Researcher: This site on F0F1 ATP synthase subunit epsilon spreads greasy side chains over a sheet and a helix, with charges around the rim. How does a minibinder cover both surfaces without burying polar groups unpaired?

The target is MSGFTLHLQSGGQVENLENVTSFSAADASGSFGLKAGHERFMTVLESGLARYRQSAGRWRYLALSGGILYFIDNELFLCTHRYVRSENYQEVTAAISEILAEEEETRKDLKTSISRMEQEMARRLWDLQRERV

The 81-residue starting binder is MSEELKKTAEAYRLIANAVEKDGKLPSKEDFRKFAEAFASGLISRDVVQLIVKFMKSGSKKQRKKAAKILREFAEELEKLQ

The predicted pose of the binder on its target:
């Protein structure tokens, strides 16, 4: 089984990891895994830990502030505000709280009027989603 | 004018196009176009979750209405400039 490419994107950094053979993370529904040849799949990741493996290599870890995961055409895209990548599990788990704190600080930099506008748009989308029921 | 706001407004227009098109998840090309806005944190997690839900399971009518809401927000952002 060949692998797939994992594209990690944060606000100022892009890494492309070749020959990834396994990726696992968690969304609101729980833990899941992806391998080469997976069908098209999109989800929103929980903040916390993800892991991947390249070829027959060791597990490597990501600390994430959440993000969007999208598997398409045998490529996996992970778009997040911030991540820390390491083969050291303890380093990654220690980084999670720091990453979440930095994300919260970035959100506070937005102007109040823009934040209020976004909240109103979100309310409209949420109301629309409920109309299906 | 903030370059971040211009990028955010453009991202919402691209997302709106993707949400409206076909009731399927976006093409790789369409996703790449708005991925920077997601990664920069300019779009809140709550909004992202709603957008993804419409892409995964929205009816054609819901997706058209969602796209309109997103485009209106992009216009509002552009007016702040």

Modeller: Broadly, binder helix 2 lies on the target's sheet, helix 4 follows the target's helix, and helix 3 reaches both. All structures and outcomes here are computed by structure prediction, with nothing measured in a lab. Each variant is compared with the template, the best design so far. Substitutions are always in the binder, and the residues they touch are the target's.

Researcher: What about K28R, R45P, K53D and F54L? K28 pairs with target E75 and R45 with E46, K53 touches Q129, and F54 covers L125, L128 and Q129.

Modeller: Predicted affinity is about unchanged, so the template stays. Arginine keeps the E75 salt bridge, plausibly because the charge is conserved. Binder P45 shifts to target R107, and L54 retains only Q129.

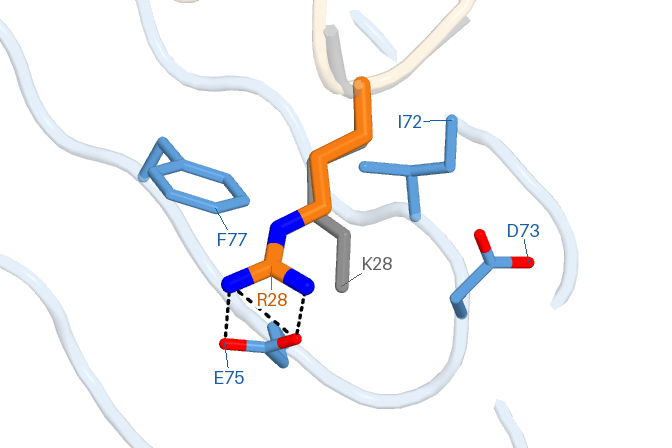
K28R beside target I72, E75 and F77, with the old side chain gray, the new orange and target residues blue. Here and below, any dashes link polar atoms that lie close in one sampled model; the discussion ignores those that don't recur across predictions.

Researcher: And P26A, V48T, Q49L and F54Q? P26 rests on target M42 and Y70, V48 and Q49 on V44, and F54 on the helix.

Modeller: This scores far below the template. Binder A26 loses steady contact, T48 leaves V44, and Q54 only grazes the helix. Putting polar groups against greasy surfaces may contribute.

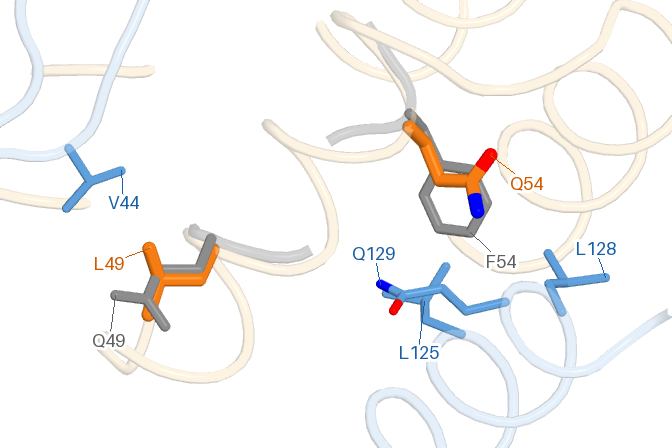
F54Q and Q49L with target V44, L125, L128 and Q129.

Researcher: Take F38Y, Q49K, S59T and F73Y. F38 touches target I68, Q49 touches V44, S59 has no stable partner, and F73 covers M117, E118 and M121.

Modeller: Predicted affinity is higher, and all four carry forward into the template. Binder Y38 adds C79, T80 and H81, with a backbone hydrogen bond to H81, while the other three keep their contacts as before. That wider coverage may help, though no substitution is isolated.

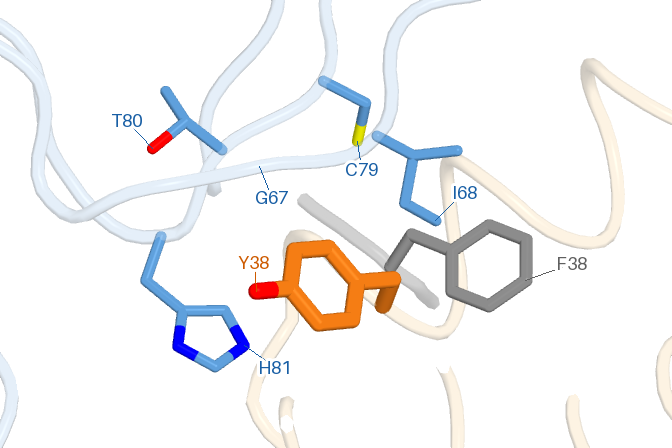
F38Y among target I68, C79, T80 and H81.

Researcher: How do L25I, E36D and Y38V fare? L25 lies on target R40, M42 and Y70, E36 grazes Q9, and Y38 spans I68 to H81.

Modeller: Much lower in predicted affinity. Binder D36 hydrogen-bonds to Q9, but I25 loses M42 and V38 keeps only I68. These beta-branched side chains may cover the sheet poorly.

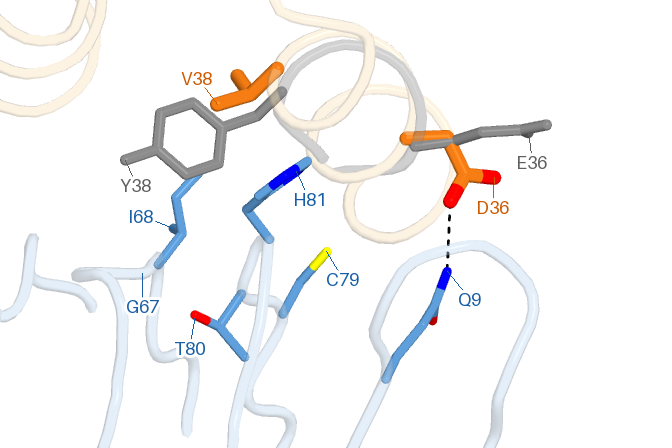
Y38V and E36D with target Q9, I68, C79 and H81.

Researcher: Consider I43F, K56S, A66P and L80V. I43 has a backbone hydrogen bond to target H81, K56 bonds to M42's backbone, A66 skims L125 and L128, and L80 touches M117.

Modeller: The variant scores well below the template. Both hydrogen bonds go, as do the links from binder Q62 to target L128 and binder K65 to target E131. Proline may distort helix 4, where those two sit.

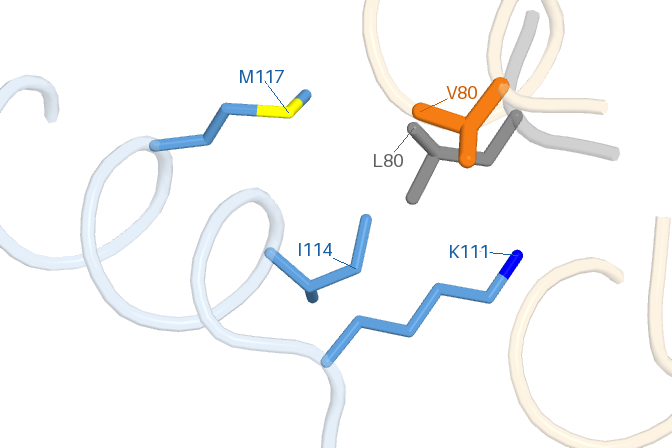
L80V near target I114 and M117, with the old binder overlaid on the new pose.

Researcher: What of I43R, I69F and E72V? I43 bonds to target H81, I69 lies against R124 and L125, and E72 pairs with R124.

Modeller: Predicted affinity is lower. Binder R43 loses the H81 bond, F69 trades L125 for L128, and V72 cannot form a salt bridge. Together, these changes may leave the target's arginine less well partnered.

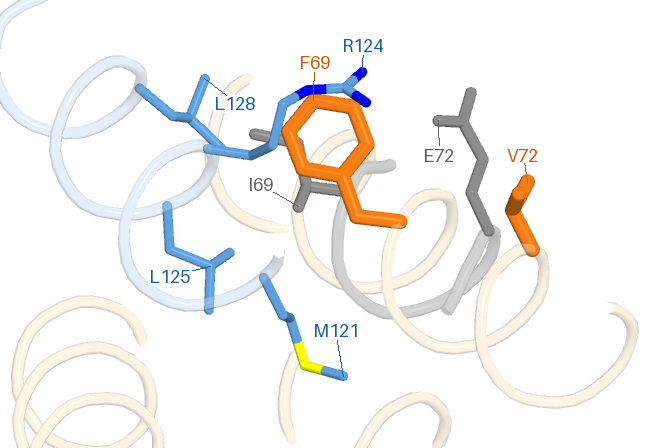
I69F and E72V facing target R124, L125 and L128.

Researcher: And R45E, K49L and F54K? In this template R45 bonds to target S65's backbone and pairs with E103, K49 touches V44, and F54 covers L125, L128 and Q129.

Modeller: It scores below the template. Binder E45 gives up both polar links to rest on V44, and K54 touches only L128. Reversing a charge near an acid and adding one beside leucines could each cost something.

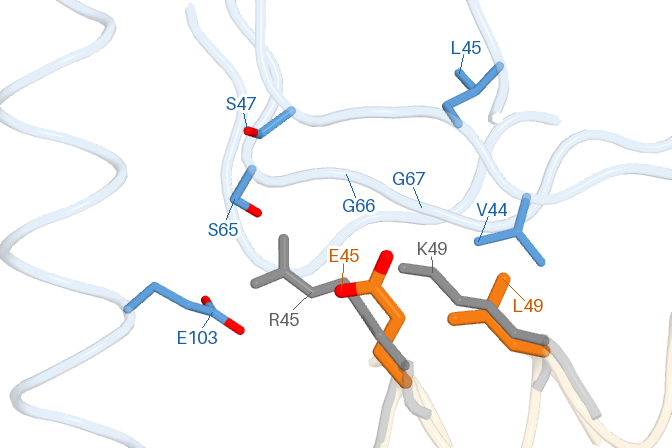
R45E and K49L near target V44, S65 and E103.

Researcher: Suppose we take Y38L, L42R and I69E. Y38 spans target I68 to H81, L42 brushes R107, L110 and E118, and I69 touches R124 and L125.

Modeller: Predicted affinity holds level, and the template stands. Binder L38 keeps only I68, while E69 retains its packing and gains a salt bridge to R124. Either that offsets the loss or tyrosine's extra contacts matter little.

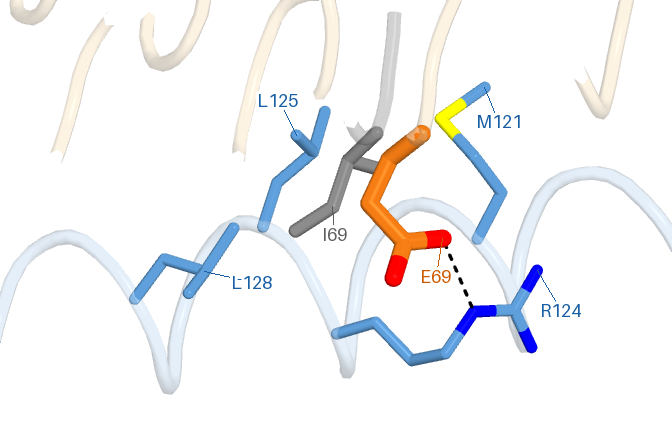
I69E beside target M121, R124 and L125.

Researcher: What happens with A35P, M55I, K56I and A66H? A35 touches target C79, M55 grazes M42, K56 bonds to M42's backbone, and A66 skims L125 and L128.

Modeller: Predicted affinity is far lower. Binder P35 adds Q9, I55 meets M42 and H66 meets L125, while I56 loses its bond. Proline lacks the backbone NH that a helix uses, so strain in helix 2 may outweigh the added contacts.

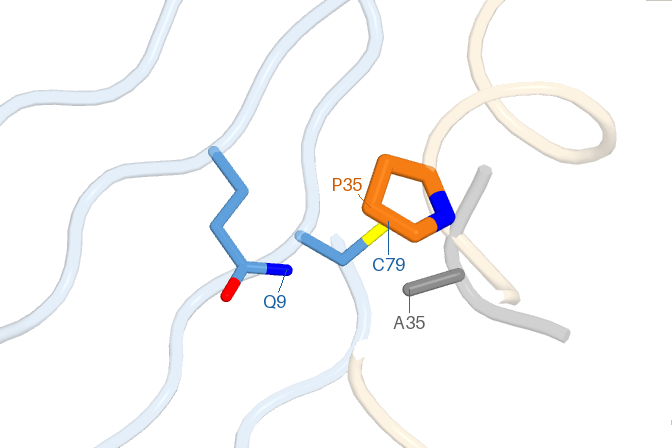
A35P next to target Q9 and C79.

Researcher: How about G41Q, V47Y, K49L and Y73L? G41 bonds through its backbone to target R107, K49 touches V44, and V47 and Y73 share E118 and M121, with Y73 also on M117.

Modeller: This one scores below the template. Binder Q41 loses the R107 bond, Y47 leaves M121, and L73 leaves E118. Binder I69 and L80 also shed contacts, suggesting a poorer fit along the target's helix.

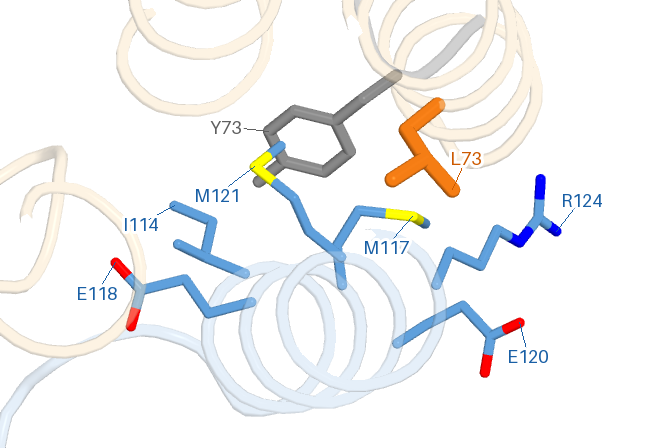
Y73L against target M117, E118, E120 and M121.

Researcher: Take P26K, A39K and V52Y. P26 sits on target M42 and Y70, A39 touches S10 and bonds backbone to backbone with G11, and V52 lies on M42 and V44.

Modeller: Here predicted affinity is lower. Binder K26 makes little contact, K39 loses the G11 bond, and Y52 gains a hydrogen bond to M42's backbone. Tyrosine's bulk may crowd the sheet, since binder F31 leaves M42.

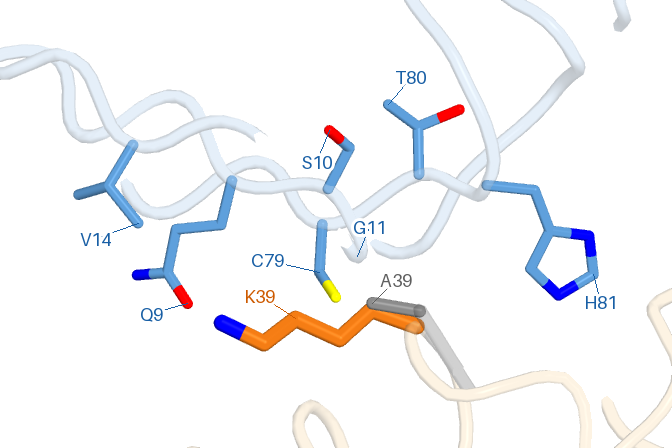
A39K near target S10, G11 and C79.

Researcher: And K28Y, E76Y and L80G? K28 lies on target I72 and F77 and pairs with E75, E76 grazes M117, and L80 rests on it.

Modeller: They score far below the template. Binder Y76 packs against M117, but G80 has no lasting contact and Y28 keeps only F77. Losing both a salt bridge and leucine's nonpolar cover is a plausible cause.

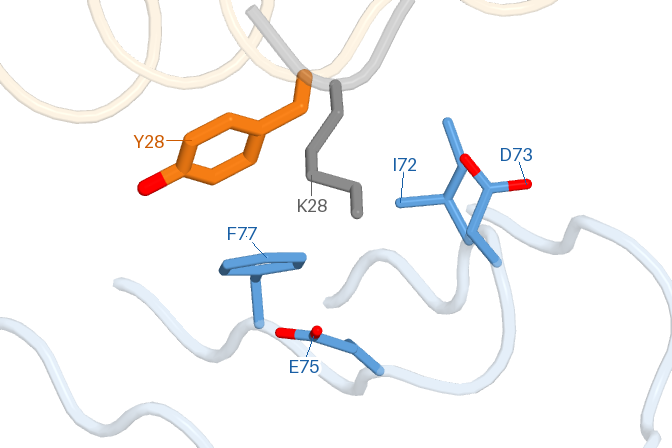
K28Y with target I72, E75 and F77.

Researcher: What about A35L, F54Y, Q62E and L77Y? A35 touches target C79, F54 covers L125, L128 and Q129, Q62 bonds to L128's backbone, and L77 brushes M117.

Modeller: Predicted affinity is lower. Yet binder L35 adds I68 and F77, Y54 and Y77 gain hydrogen bonds, and E62 swaps its bond for a salt bridge to R132. The contacts don't explain the drop.

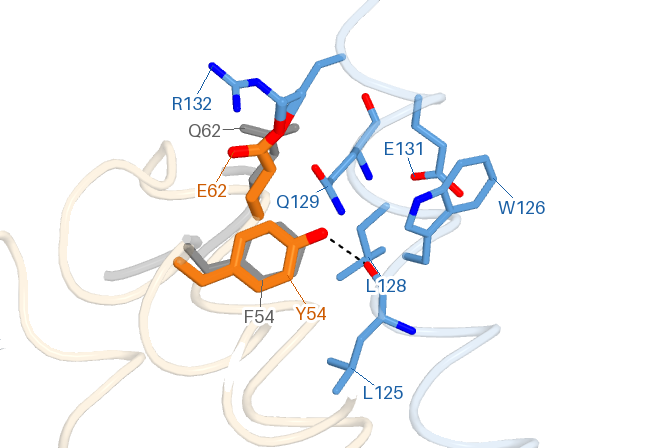
F54Y and Q62E by target L125, L128, Q129 and R132.

Researcher: Consider P26K, E36K, A39E and S44G. P26 sits on target M42 and Y70, E36 grazes Q9, A39 meets S10 and G11, and S44 bonds through its backbone to E118.

Modeller: The variant scores about level, leaving the template in place. Binder G44 keeps its bond, E39 bonds to the backbones of G11 and G12, and binder L25 takes over the Y70 bond. Such compensation may make P26 dispensable.

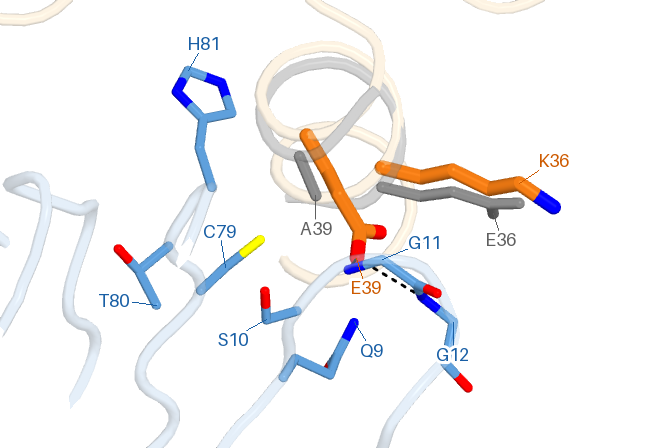
A39E and E36K near target Q9, S10, G11 and G12.

Researcher: How do E36I, Y38W and K56L do? E36 skims target Q9, Y38 spans I68 to H81, and K56 bonds to M42's backbone.

Modeller: They score below the template. Binder W38 adds G67 but lacks the H81 hydrogen bond, and L56 loses its own bond. Neighbouring binder A39 leaves S10 and G11, so tryptophan may be too bulky.

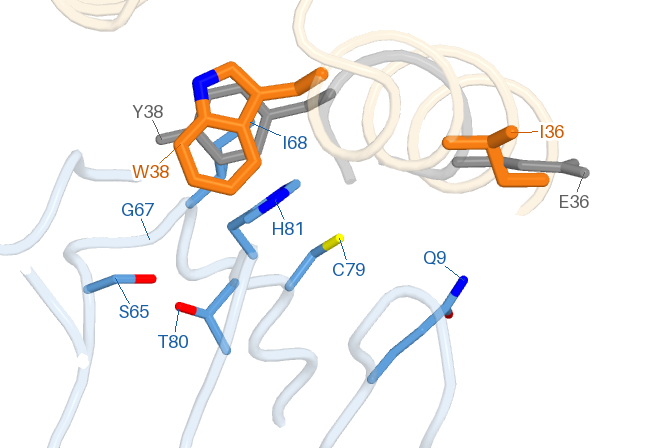
Y38W and E36I with target Q9, G67, I68 and H81.

Researcher: And K53S, K56I and E72D? K53 hydrogen-bonds to target Q129, K56 bonds to M42's backbone, and E72 pairs with R124.

Modeller: Predicted affinity is essentially the same, so the template remains. Binder S53 keeps the Q129 bond, while I56 and D72 lose their polar links. Those two links look expendable, so their loss alone probably doesn't explain earlier drops.

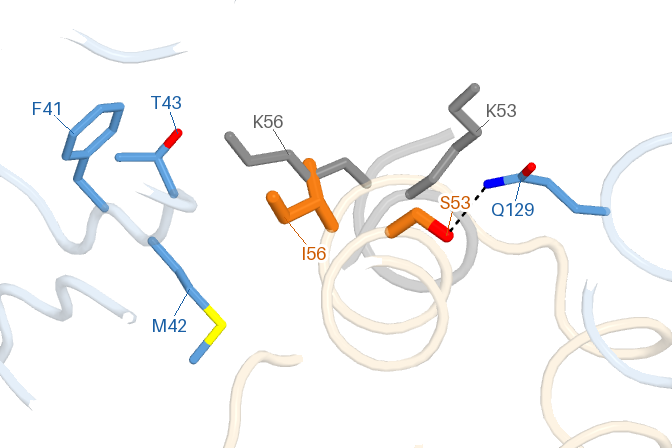
K56I and K53S near target M42, T43 and Q129.

Researcher: What of A39V, F54L and M55F? A39 meets target S10 and G11, F54 covers L125, L128 and Q129, and M55 grazes M42.

Modeller: This scores above the template and replaces it. Binder V39 trades the G11 bond for contact with C79, F55 settles on M42, and L54 keeps only Q129. F54L also appeared in a neutral variant, so fuller nonpolar packing on the sheet is the likelier, though unproven, explanation.

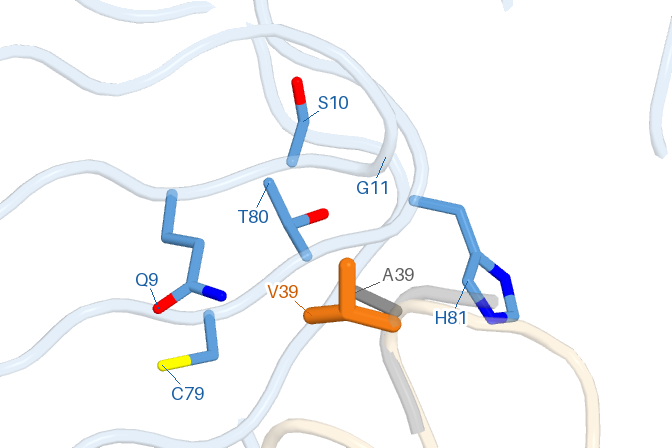
A39V beside target S10, G11 and C79.

Researcher: Which design comes out best overall?

Modeller: That last one, whose predicted affinity is higher than the start's and whose modelled interface is confident. It carries F38Y, A39V, Q49K, F54L, M55F, S59T and F73Y.

Its sequence is MSEELKKTAEAYRLIANAVEKDGKLPSKEDFRKFAEAYVSGLISRDVVKLIVKLFKSGTKKQRKKAAKILREYAEELEKLQ

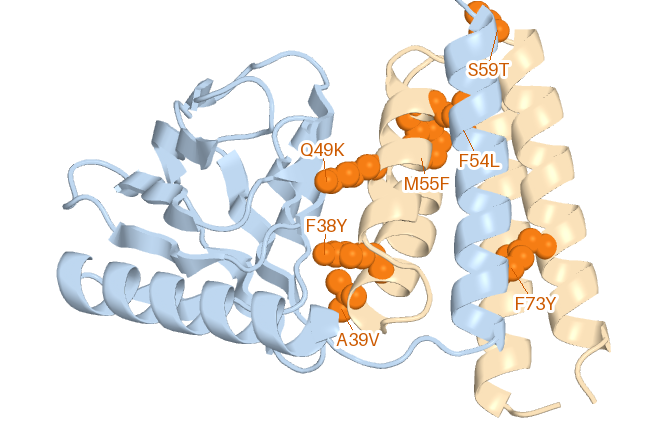
The final complex, with the target pale blue, the binder pale orange and side chains changed from the start as orange spheres.

Researcher: So what does this target want from a binder?

Modeller: The predictions favor nonpolar cover on both surfaces. On the sheet, binder L25, F31, V39, V52 and F55 cover target M42, V44, Y70 and C79 between them, and position 38 accepts tyrosine or leucine against I68. Along the helix, binder V47, L50, Y73 and L80 cover the stretch from I114 to W126, with leucine or phenylalanine at 54. At the rim, the predictions favor a positive charge at binder 28 facing target E75, while 53, 56 and 72 are more forgiving.

Since substitutions came in groups, the warnings are tentative. Avoid proline at binder 35 or 66, shrinking L80, valine or tryptophan at 38, and polar side chains at 54. Extra contacts alone do not ensure higher predicted affinity.